Nanobody recognition of an actinomycete helix-turn-helix protein

The surface covered by this nanobody lay across the helices and loops of a helix-turn-helix domain-containing protein from Actinomycetes. Leucines, an isoleucine and a proline formed a nonpolar patch, with serine, threonine and charged side chains nearby.

Target sequence: MREQTPTLDEIRGWPATVSVVQAARALGISRATFYRLIAANQAPVRVIDFMTTKRVVTNSIIRLLEAE

Starting nanobody: QVQLVESGGGLVQAGGSLRLSCAASGLTGRLQVMAWFRRAPGKEREFVAAILIIIRIKYYADSVKGRFTISRDHAKNTVSLQMNSLRPEDTAVYYCAASRVFTDDENGSFDDIEYWGQGTRVTVSA

Computed backbone of the complex, before any changes:
């Protein structure tokens, strides 16, 4: 199913951290690809690792998108 | 409206090289993927290469790996396809493709393409 990519303005209104699923939408990749990048230590954004879950720092997404 | 303009096609001898370029204009949002497809006479259109715009992951069809390189040019909505070691079976019309939505990069399906160029012909002579 096709999902719309959030705009930079929408992302600026997000909480300080977001889920991997939400971040993947902003990066234009699948959740599976994002988990693969995280496991390879190649994620282009900052990921906070809790024992059973991962959160992505929203400002790191914003900085990446602003550099493009 | 969004327009994709291809350039660089032509006639080349087997073993030769060509570089295709594609520029996107009229965008009303951020592109997530740009890609190249091709259609040979009597065949269905097939995937050649793609690049995810933000994180720059590249995908290639098995038939072109090691010979073709997709890259994003200095302009952020421009991509190129460097085609080396060309063979007669690479003869096709090559289409630039792009989308603002990309939801399935694991399967390499790229079936969410929103925008297509008109194509540029590449002929590889023996």
């Amino acid at each position: 199913m096709r999902e719309q990519t959030p705009t930079l303005d929408e992302i600026r209104g997000w909480p300080a951290t977001v889920s991997v699923v939400q971040a993947a939408r902003a990066l234009g990749i699948s959740r599976a690809t994002f988990y693969r990048l995280i496991a390879a230590n190649q994620a282009p954004v900052r990921v906070i690792d809790f024992m059973t879950t991962k959160r992505v720092v929203t400002n790191s997404i914003i900085r990446l998108l602003e550099a493009e | 409206q969004v327009q994709l303009v291809e350039s660089g096609g032509g006639l080349v001898q087997a073993g030769g090289s060509l570089r295709l370029s594609c520029a996107a204009s009229g965008l009303t949002g951020r592109l997530q993927v740009m890609a190249w497809f091709r259609r040979a006479p009597g065949k269905e259109r097939e995937f050649v290469a793609a690049i995810l715009i933000i994180i720059r992951i590249k995908y290639y069809a098995d038939s072109v790996k090691g010979r073709f390189t997709i890259s994003r040019d200095h302009a952020k909505n421009t991509v190129s396809l460097q085609m080396n070691s060309l063979r007669p079976e690479d003869t096709a019309v090559y289409y630039c493709a792009a989308s603002r939505v990309f939801t399935d990069d694991e399967n390499g399906s790229f079936d969410d393409i929103e925008y297509w160029g008109q194509g540029t012909r590449v002929t590889v002579s023996a």

All structures and outcomes were computed, so the rankings describe predicted interface quality and were never checked by experiment. Residues are numbered sequentially along each chain, without an antibody numbering scheme, and belong to the nanobody unless assigned to the target. Each candidate was made from and compared with the template, the best design up to that point.

1. Asp105Asn + Asp112Leu removed two charges from CDR3, the third binding loop. Asp105 had hydrogen-bonded to target Ser30 and Thr33, and Asp112 had formed a salt bridge with target Arg2. The candidate ranked worse. It could not be placed reliably on the target, perhaps because these polar links had helped orient the loop.

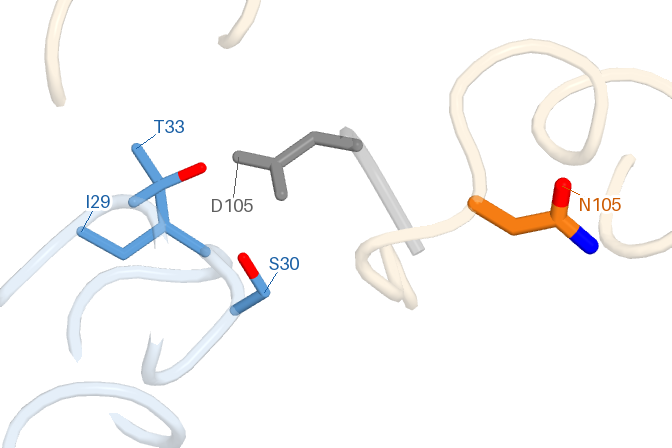
Asp105Asn is overlaid on the template's pose near target Ile29, Ser30 and Thr33, with the old side chain gray, the new one orange and target residues blue. Dashes in these pictures mark polar contacts in a single prediction; only those that persist from model to model count as bonds in the text.

2. In Ile57Leu + Thr103Asn, the CDR2 isoleucine had rested on target Leu37, and the CDR3 threonine on target Arg2 and Glu3. The ranking hardly moved, and the template was kept. Leu57 only grazed target Thr33 and Arg36, while Asn103 still met target Arg2, suggesting some tolerance at both positions.

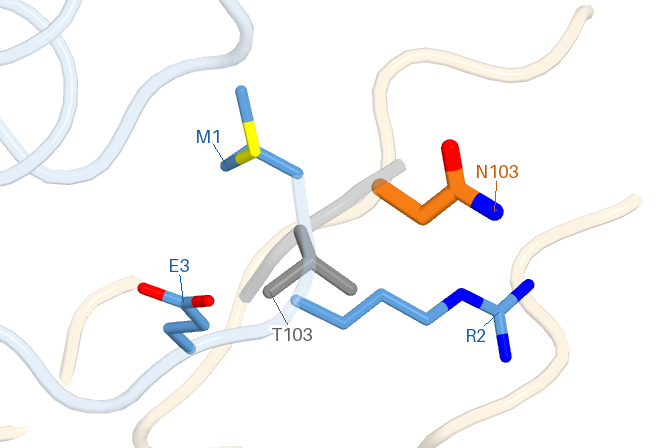
Thr103Asn is shown beside target Met1, Arg2 and Glu3.

3. Ile54Phe + Phe102Tyr enlarged two side chains. Ile54 in CDR2 had nestled among target Leu27, Leu64 and Leu65, whereas Phe102 in CDR3 had merely brushed target Gly28 and Ile29. This was a poorer predicted binder, with no dependable pose. A ring may have been too bulky for the leucine cluster, although the tyrosine could also have contributed.

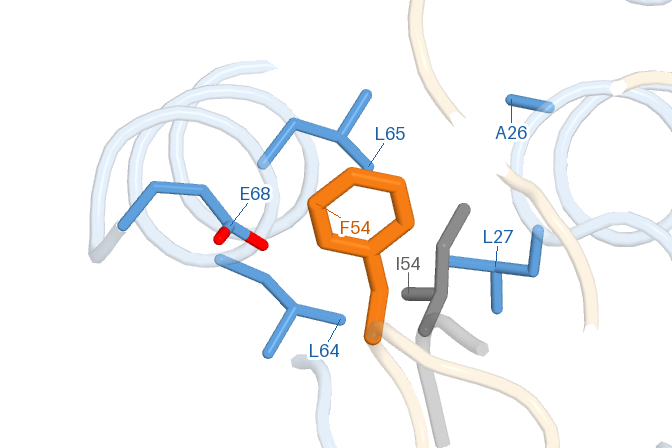
Ile54Phe appears with target Leu27, Leu64 and Leu65.

4. Val101Ile + Asp105Thr altered CDR3 where valine had lain against target Arg2 and Glu3 and aspartate had bonded to target Ser30 and Thr33. The pair came out behind in the prediction. No clear binding arrangement emerged. Threonine may have been a poor substitute for a carboxylate accepting hydrogen bonds, but its effect was not isolated.

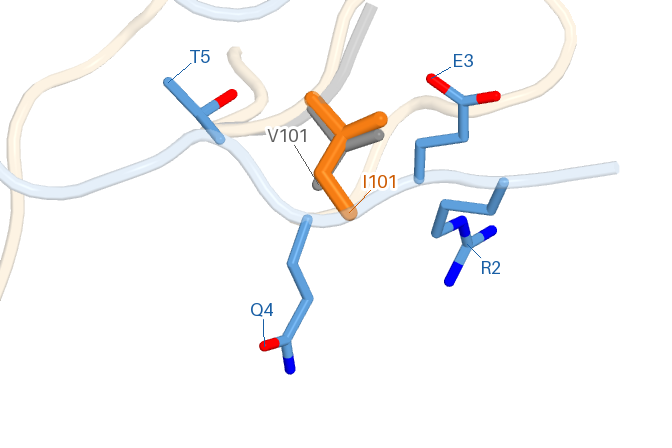
Val101Ile is overlaid on the template's pose beside target Arg2, Glu3, Gln4 and Thr5.

5. Ile54Glu + Asp105Val put a charge where isoleucine had met the target's leucine cluster, and a hydrocarbon where aspartate had engaged target Ser30 and Thr33. The combination was expected to hurt binding. Its pose was uncertain, but both mismatches were plausible causes: burying a charge is costly, and valine's side chain cannot form hydrogen bonds.

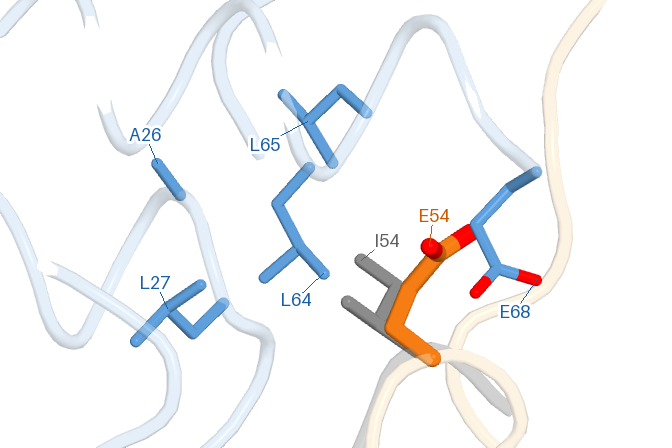
Ile54Glu is overlaid on the template's pose near target Leu27, Leu64, Leu65 and Glu68.

6. Ile55Leu + Glu106Pro changed a CDR2 contact with target Ile29 and Pro44, along with a CDR3 glutamate that had touched target Ala32 and paired with target Arg36. The candidate ranked lower and lacked a reliable pose. Proline removes the charge and restricts the backbone, making it the likelier cause on chemical grounds.

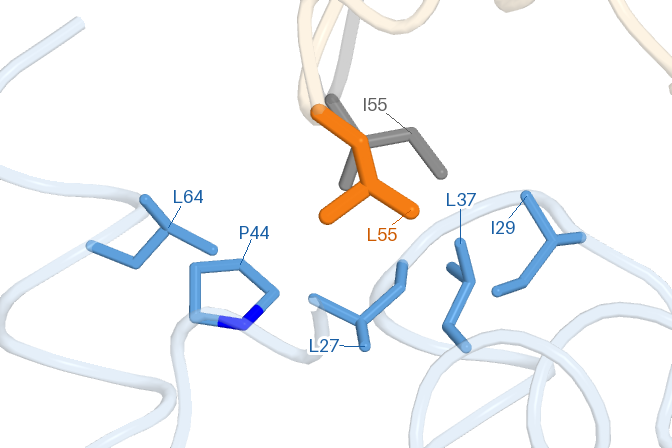
Ile55Leu is drawn with target Leu27, Ile29 and Pro44.

7. Arg30Ile + Ile54Arg moved a positive charge from CDR1 to CDR2. Arg30 had leaned on target Leu65 and hydrogen-bonded to its backbone, while Ile54 had occupied the leucine cluster. The result was a poorer predicted binder. Its contacts could not be established, though the target's leucines would probably offer little compensation for stripping water from an arginine.

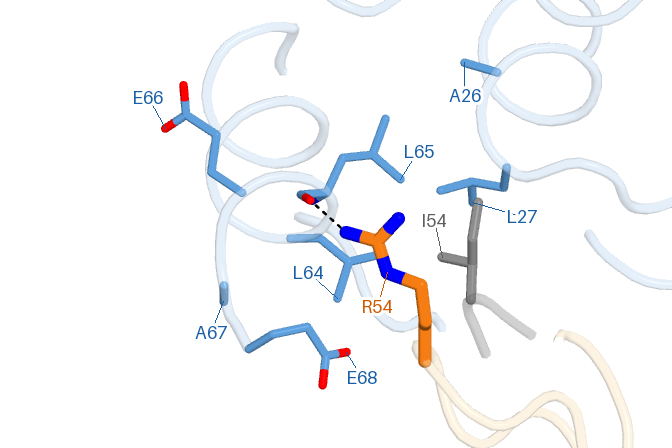
Ile54Arg is shown near target Leu27, Leu64, Leu65 and Glu68.

8. Arg30Tyr + Glu106Gln neutralized the arginine bonded to the backbone of target Leu65 and the glutamate paired with target Arg36. This candidate ranked worse, and its placement was unresolved. Glutamine cannot preserve a salt bridge and tyrosine lacks arginine's flexible reach, so either mutation might have been responsible.

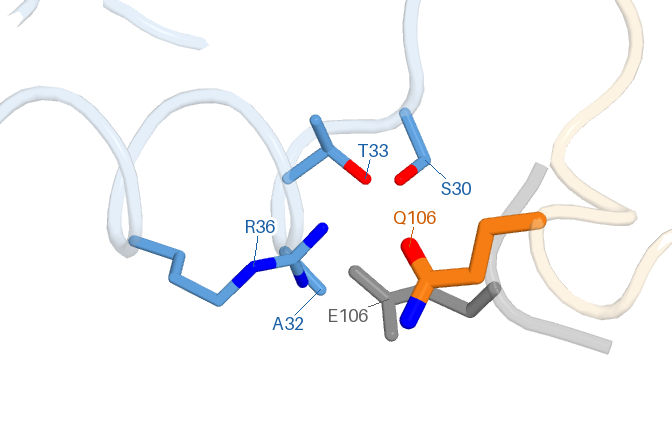
Glu106Gln is overlaid on the template's pose beside target Ala32, Thr33 and Arg36.

9. Ile54Val + Phe110Ala trimmed the side chain in the target's leucine cluster and removed a CDR3 ring that had made no consistent target contact. The candidate came out behind in the prediction, without a trustworthy pose. Valine may have underfilled the cluster, or Phe110 may have supported the shape of its own loop.

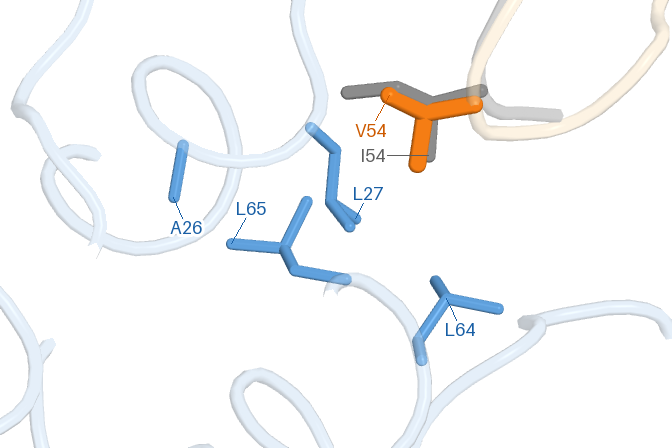
Ile54Val appears beside target Ala26, Leu27, Leu64 and Leu65.

10. Gly29His + Gln32Gly relocated a glycine within CDR1. Gly29 had had no lasting target partner, and Gln32 had rested against target Thr5. The candidate ranked far better and became the template. His29 made no persistent contact and Gly32 only skimmed target Gly28, but the pose shifted: Arg30 gained a hydrogen bond to the backbone of target Pro6, and Val101 settled against target Ile29 and Ser30. The benefit probably arose from this reseating, and neither mutation could be credited alone.

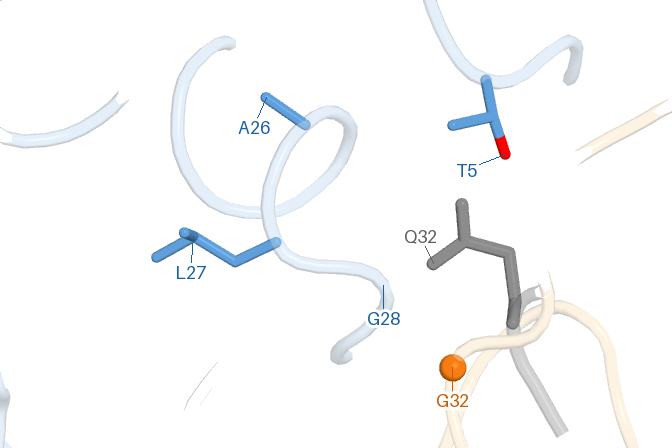
Gln32Gly is shown with target Thr5, Ala26, Leu27 and Gly28.

11. Arg30Glu + Leu52Gly reversed the charge of a residue that now touched target Thr5 and Leu65 and bonded to the backbone of target Pro6. Leu52 in CDR2 had only brushed target Ile29. This was a far poorer predicted binder. Glu30 made glancing contacts with target Arg2, Gln4 and Thr5, and Gly52 made no steady ones. Ile54 also lost target Leu65, and Phe102 lost target Thr33. Glutamate's inability to donate a hydrogen bond to a backbone carbonyl may have loosened the wider interface.

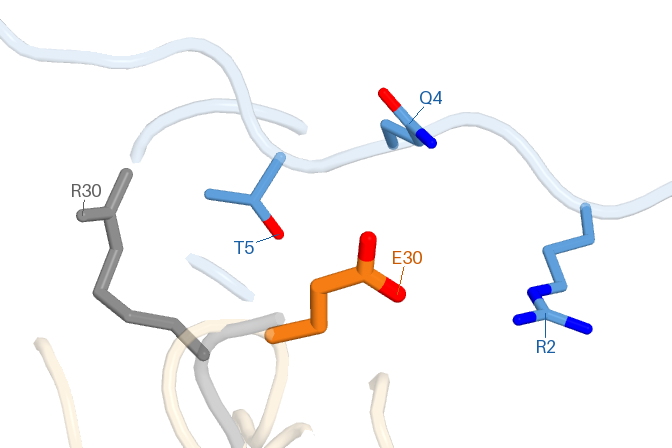
Arg30Glu is shown near target Arg2, Gln4 and Thr5, with the template overlaid on the new pose.

12. Ile55Leu + Thr103Asp reshaped the side chain lying against target Leu27, Ile29 and Pro44, and replaced a threonine that now hydrogen-bonded to target Ser30. The pair ranked higher and was carried forward. Leu55 kept the same partners, while Asp103 retained the hydrogen bond and also pressed against target Ser30. That closer fit may have helped, though leucine's shape could have contributed too. The result also cast further suspicion on the proline in candidate 6, albeit in a different pose.

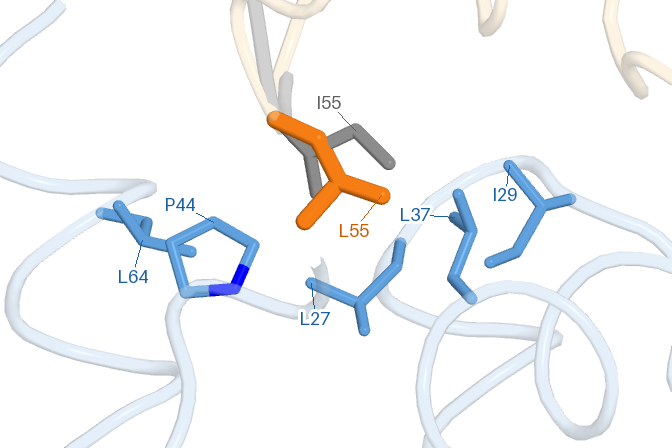
Ile55Leu appears among target Leu27, Ile29, Leu37, Pro44 and Leu64.

13. Leu55Asn + Asp105Gly replaced the leucine on target Leu27, Ile29 and Pro44, and an aspartate that by now only grazed target Arg36. The candidate fell far behind in the prediction, with no credible pose. A polar amide probably suited the nonpolar patch poorly, and glycine may also have made CDR3 too flexible.

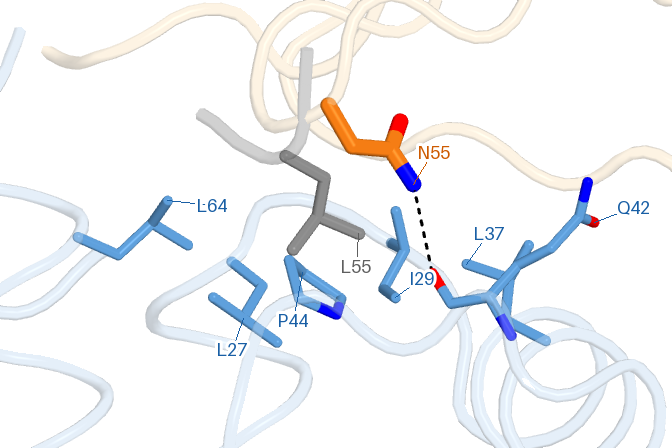
Leu55Asn is drawn with target Leu27, Ile29, Leu37 and Pro44.

14. In Ile57Arg + Arg100Glu, the isoleucine had covered target Leu37 and the CDR3 arginine had lightly touched target Gly28. Together the mutations were expected to hurt. Arg57 nevertheless kept target Leu37 and added a hydrogen bond to target Gln42, while Glu100 skimmed target Thr5 and Gly28. These contacts did not explain the decline.

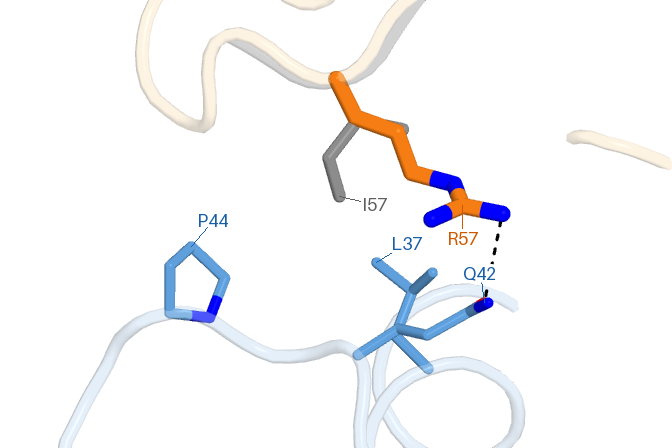
Ile57Arg is shown beside target Leu37, Gln42 and Pro44.

15. Val101Thr + Asp111Ser introduced two hydroxyl groups into CDR3. Val101 had sat against target Ile29 and Ser30, and Asp111 had had no regular target contact. The candidate ranked about level and was not adopted. Thr101 preserved valine's contacts and Ser111 remained unengaged, suggesting that a small branched shape sufficed at position 101.

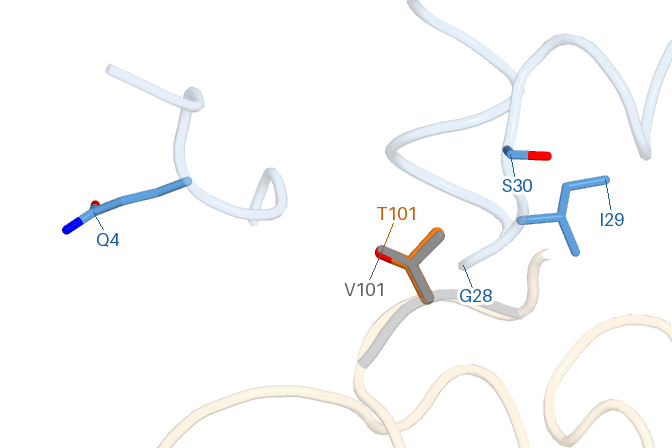
Val101Thr appears with target Gly28, Ile29 and Ser30.

16. Arg100Glu + Glu106Ile changed the arginine that brushed target Gly28 and a glutamate that no longer held a target partner. Predicted binding was essentially unchanged, so the template stayed. Ile106 found no stable contact, but salt bridges appeared between Glu100 and target Arg2 and between Asp103 and target Arg36. Competition from water may have limited their value.

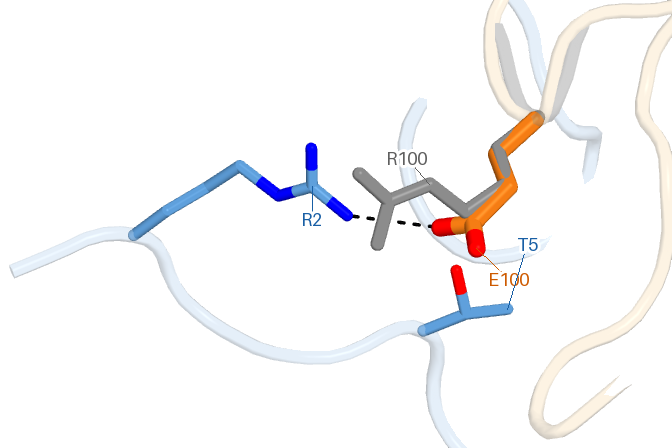
Arg100Glu is drawn near target Arg2 and Thr5.

17. Gly32Ser + Arg100Glu altered two residues that had each made faint contact with target Gly28. The candidate ranked lower. Glu100 stayed marginal, while Ser32 lay against target Gly28 and hydrogen-bonded to its backbone. However, Arg30 lost its bonds to the backbone of target Pro6 and Ala26 and its contact with target Leu65. Since candidate 16 had tolerated Glu100, even a small side chain at position 32 may have disturbed the seating of CDR1.

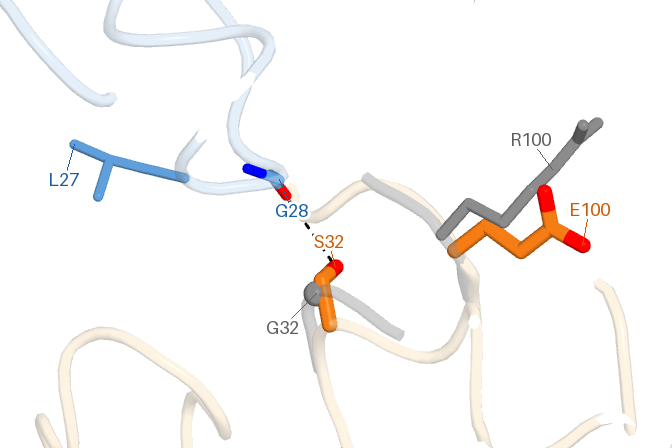
Gly32Ser + Arg100Glu is shown with target Leu27 and Gly28.

18. Leu55Met + Arg100Gln lengthened the side chain on target Leu27, Ile29 and Pro44 and neutralized the arginine skirting target Gly28. The ranking was much the same, and the template was retained. Met55 additionally reached target Phe34, Leu37 and Ala43, while Gln100 grazed target Glu3, Thr5 and Gly28. The cost of ordering a flexible methionine may have offset its broader contact.

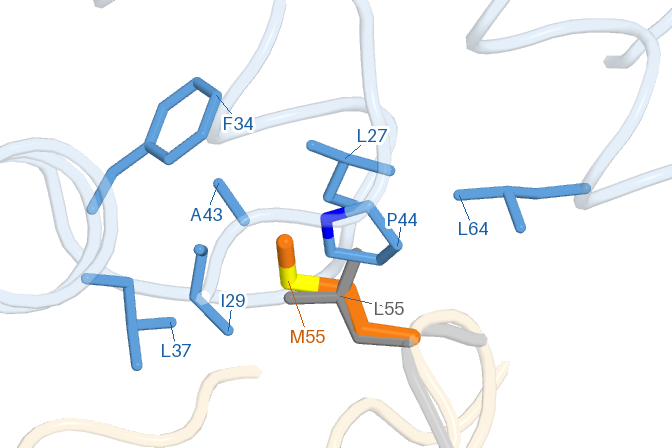
Leu55Met appears among target Leu27, Ile29, Phe34, Leu37, Ala43 and Pro44.

The best design overall was candidate 12, carrying Gly29His + Gln32Gly + Ile55Leu + Thr103Asp. It ranked far better than the starting nanobody, and its interface was predicted with moderate confidence.

Final nanobody: QVQLVESGGGLVQAGGSLRLSCAASGLTHRLGVMAWFRRAPGKEREFVAAILIILRIKYYADSVKGRFTISRDHAKNTVSLQMNSLRPEDTAVYYCAASRVFDDDENGSFDDIEYWGQGTRVTVSA

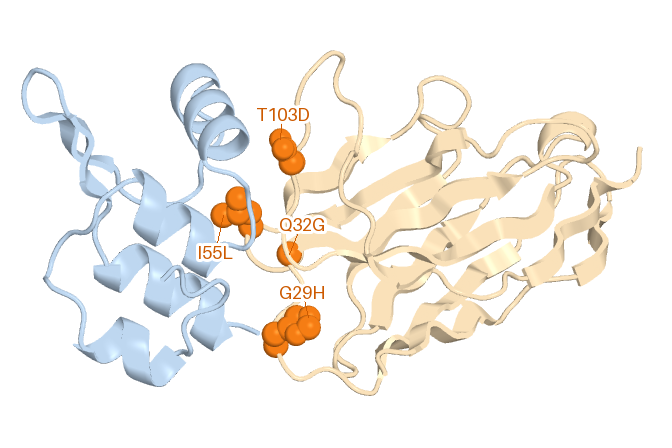
The final complex is shown with the target pale blue, the nanobody pale orange and the side chains that differ from the start as orange spheres.

Against this target, the predictions favored an aliphatic CDR2, with Ile54 on target Leu27 and Leu65, leucine or methionine at position 55 on target Leu27, Ile29 and Pro44, and Ile57 on target Leu37. In CDR1 they favored glycine at position 32 and Arg30 bonded to the backbone of target Pro6 and Ala26, with His29 resting on target Thr5 in the final model.

CDR3 supplied much of the polar recognition. A small branched residue at position 101 fitted target Ile29 and Ser30, and Phe102 lay on target Ile29 and Thr33 while pairing its backbone with that of target Gly28 and Ser30. Asp103 hydrogen-bonded to target Ser30, and Asp104, which was never varied, bonded to target Thr33 and formed a salt bridge with target Arg36.

Although paired mutations left individual effects uncertain, the predictions disfavored replacing Ile54 or Arg30, making position 55 polar, or giving position 32 a side chain. Every candidate lacking Asp105 also ranked lower. Extra hydrogen bonds and salt bridges at the rim brought no predicted gain, and preserving the fit of all three loops appeared to matter more.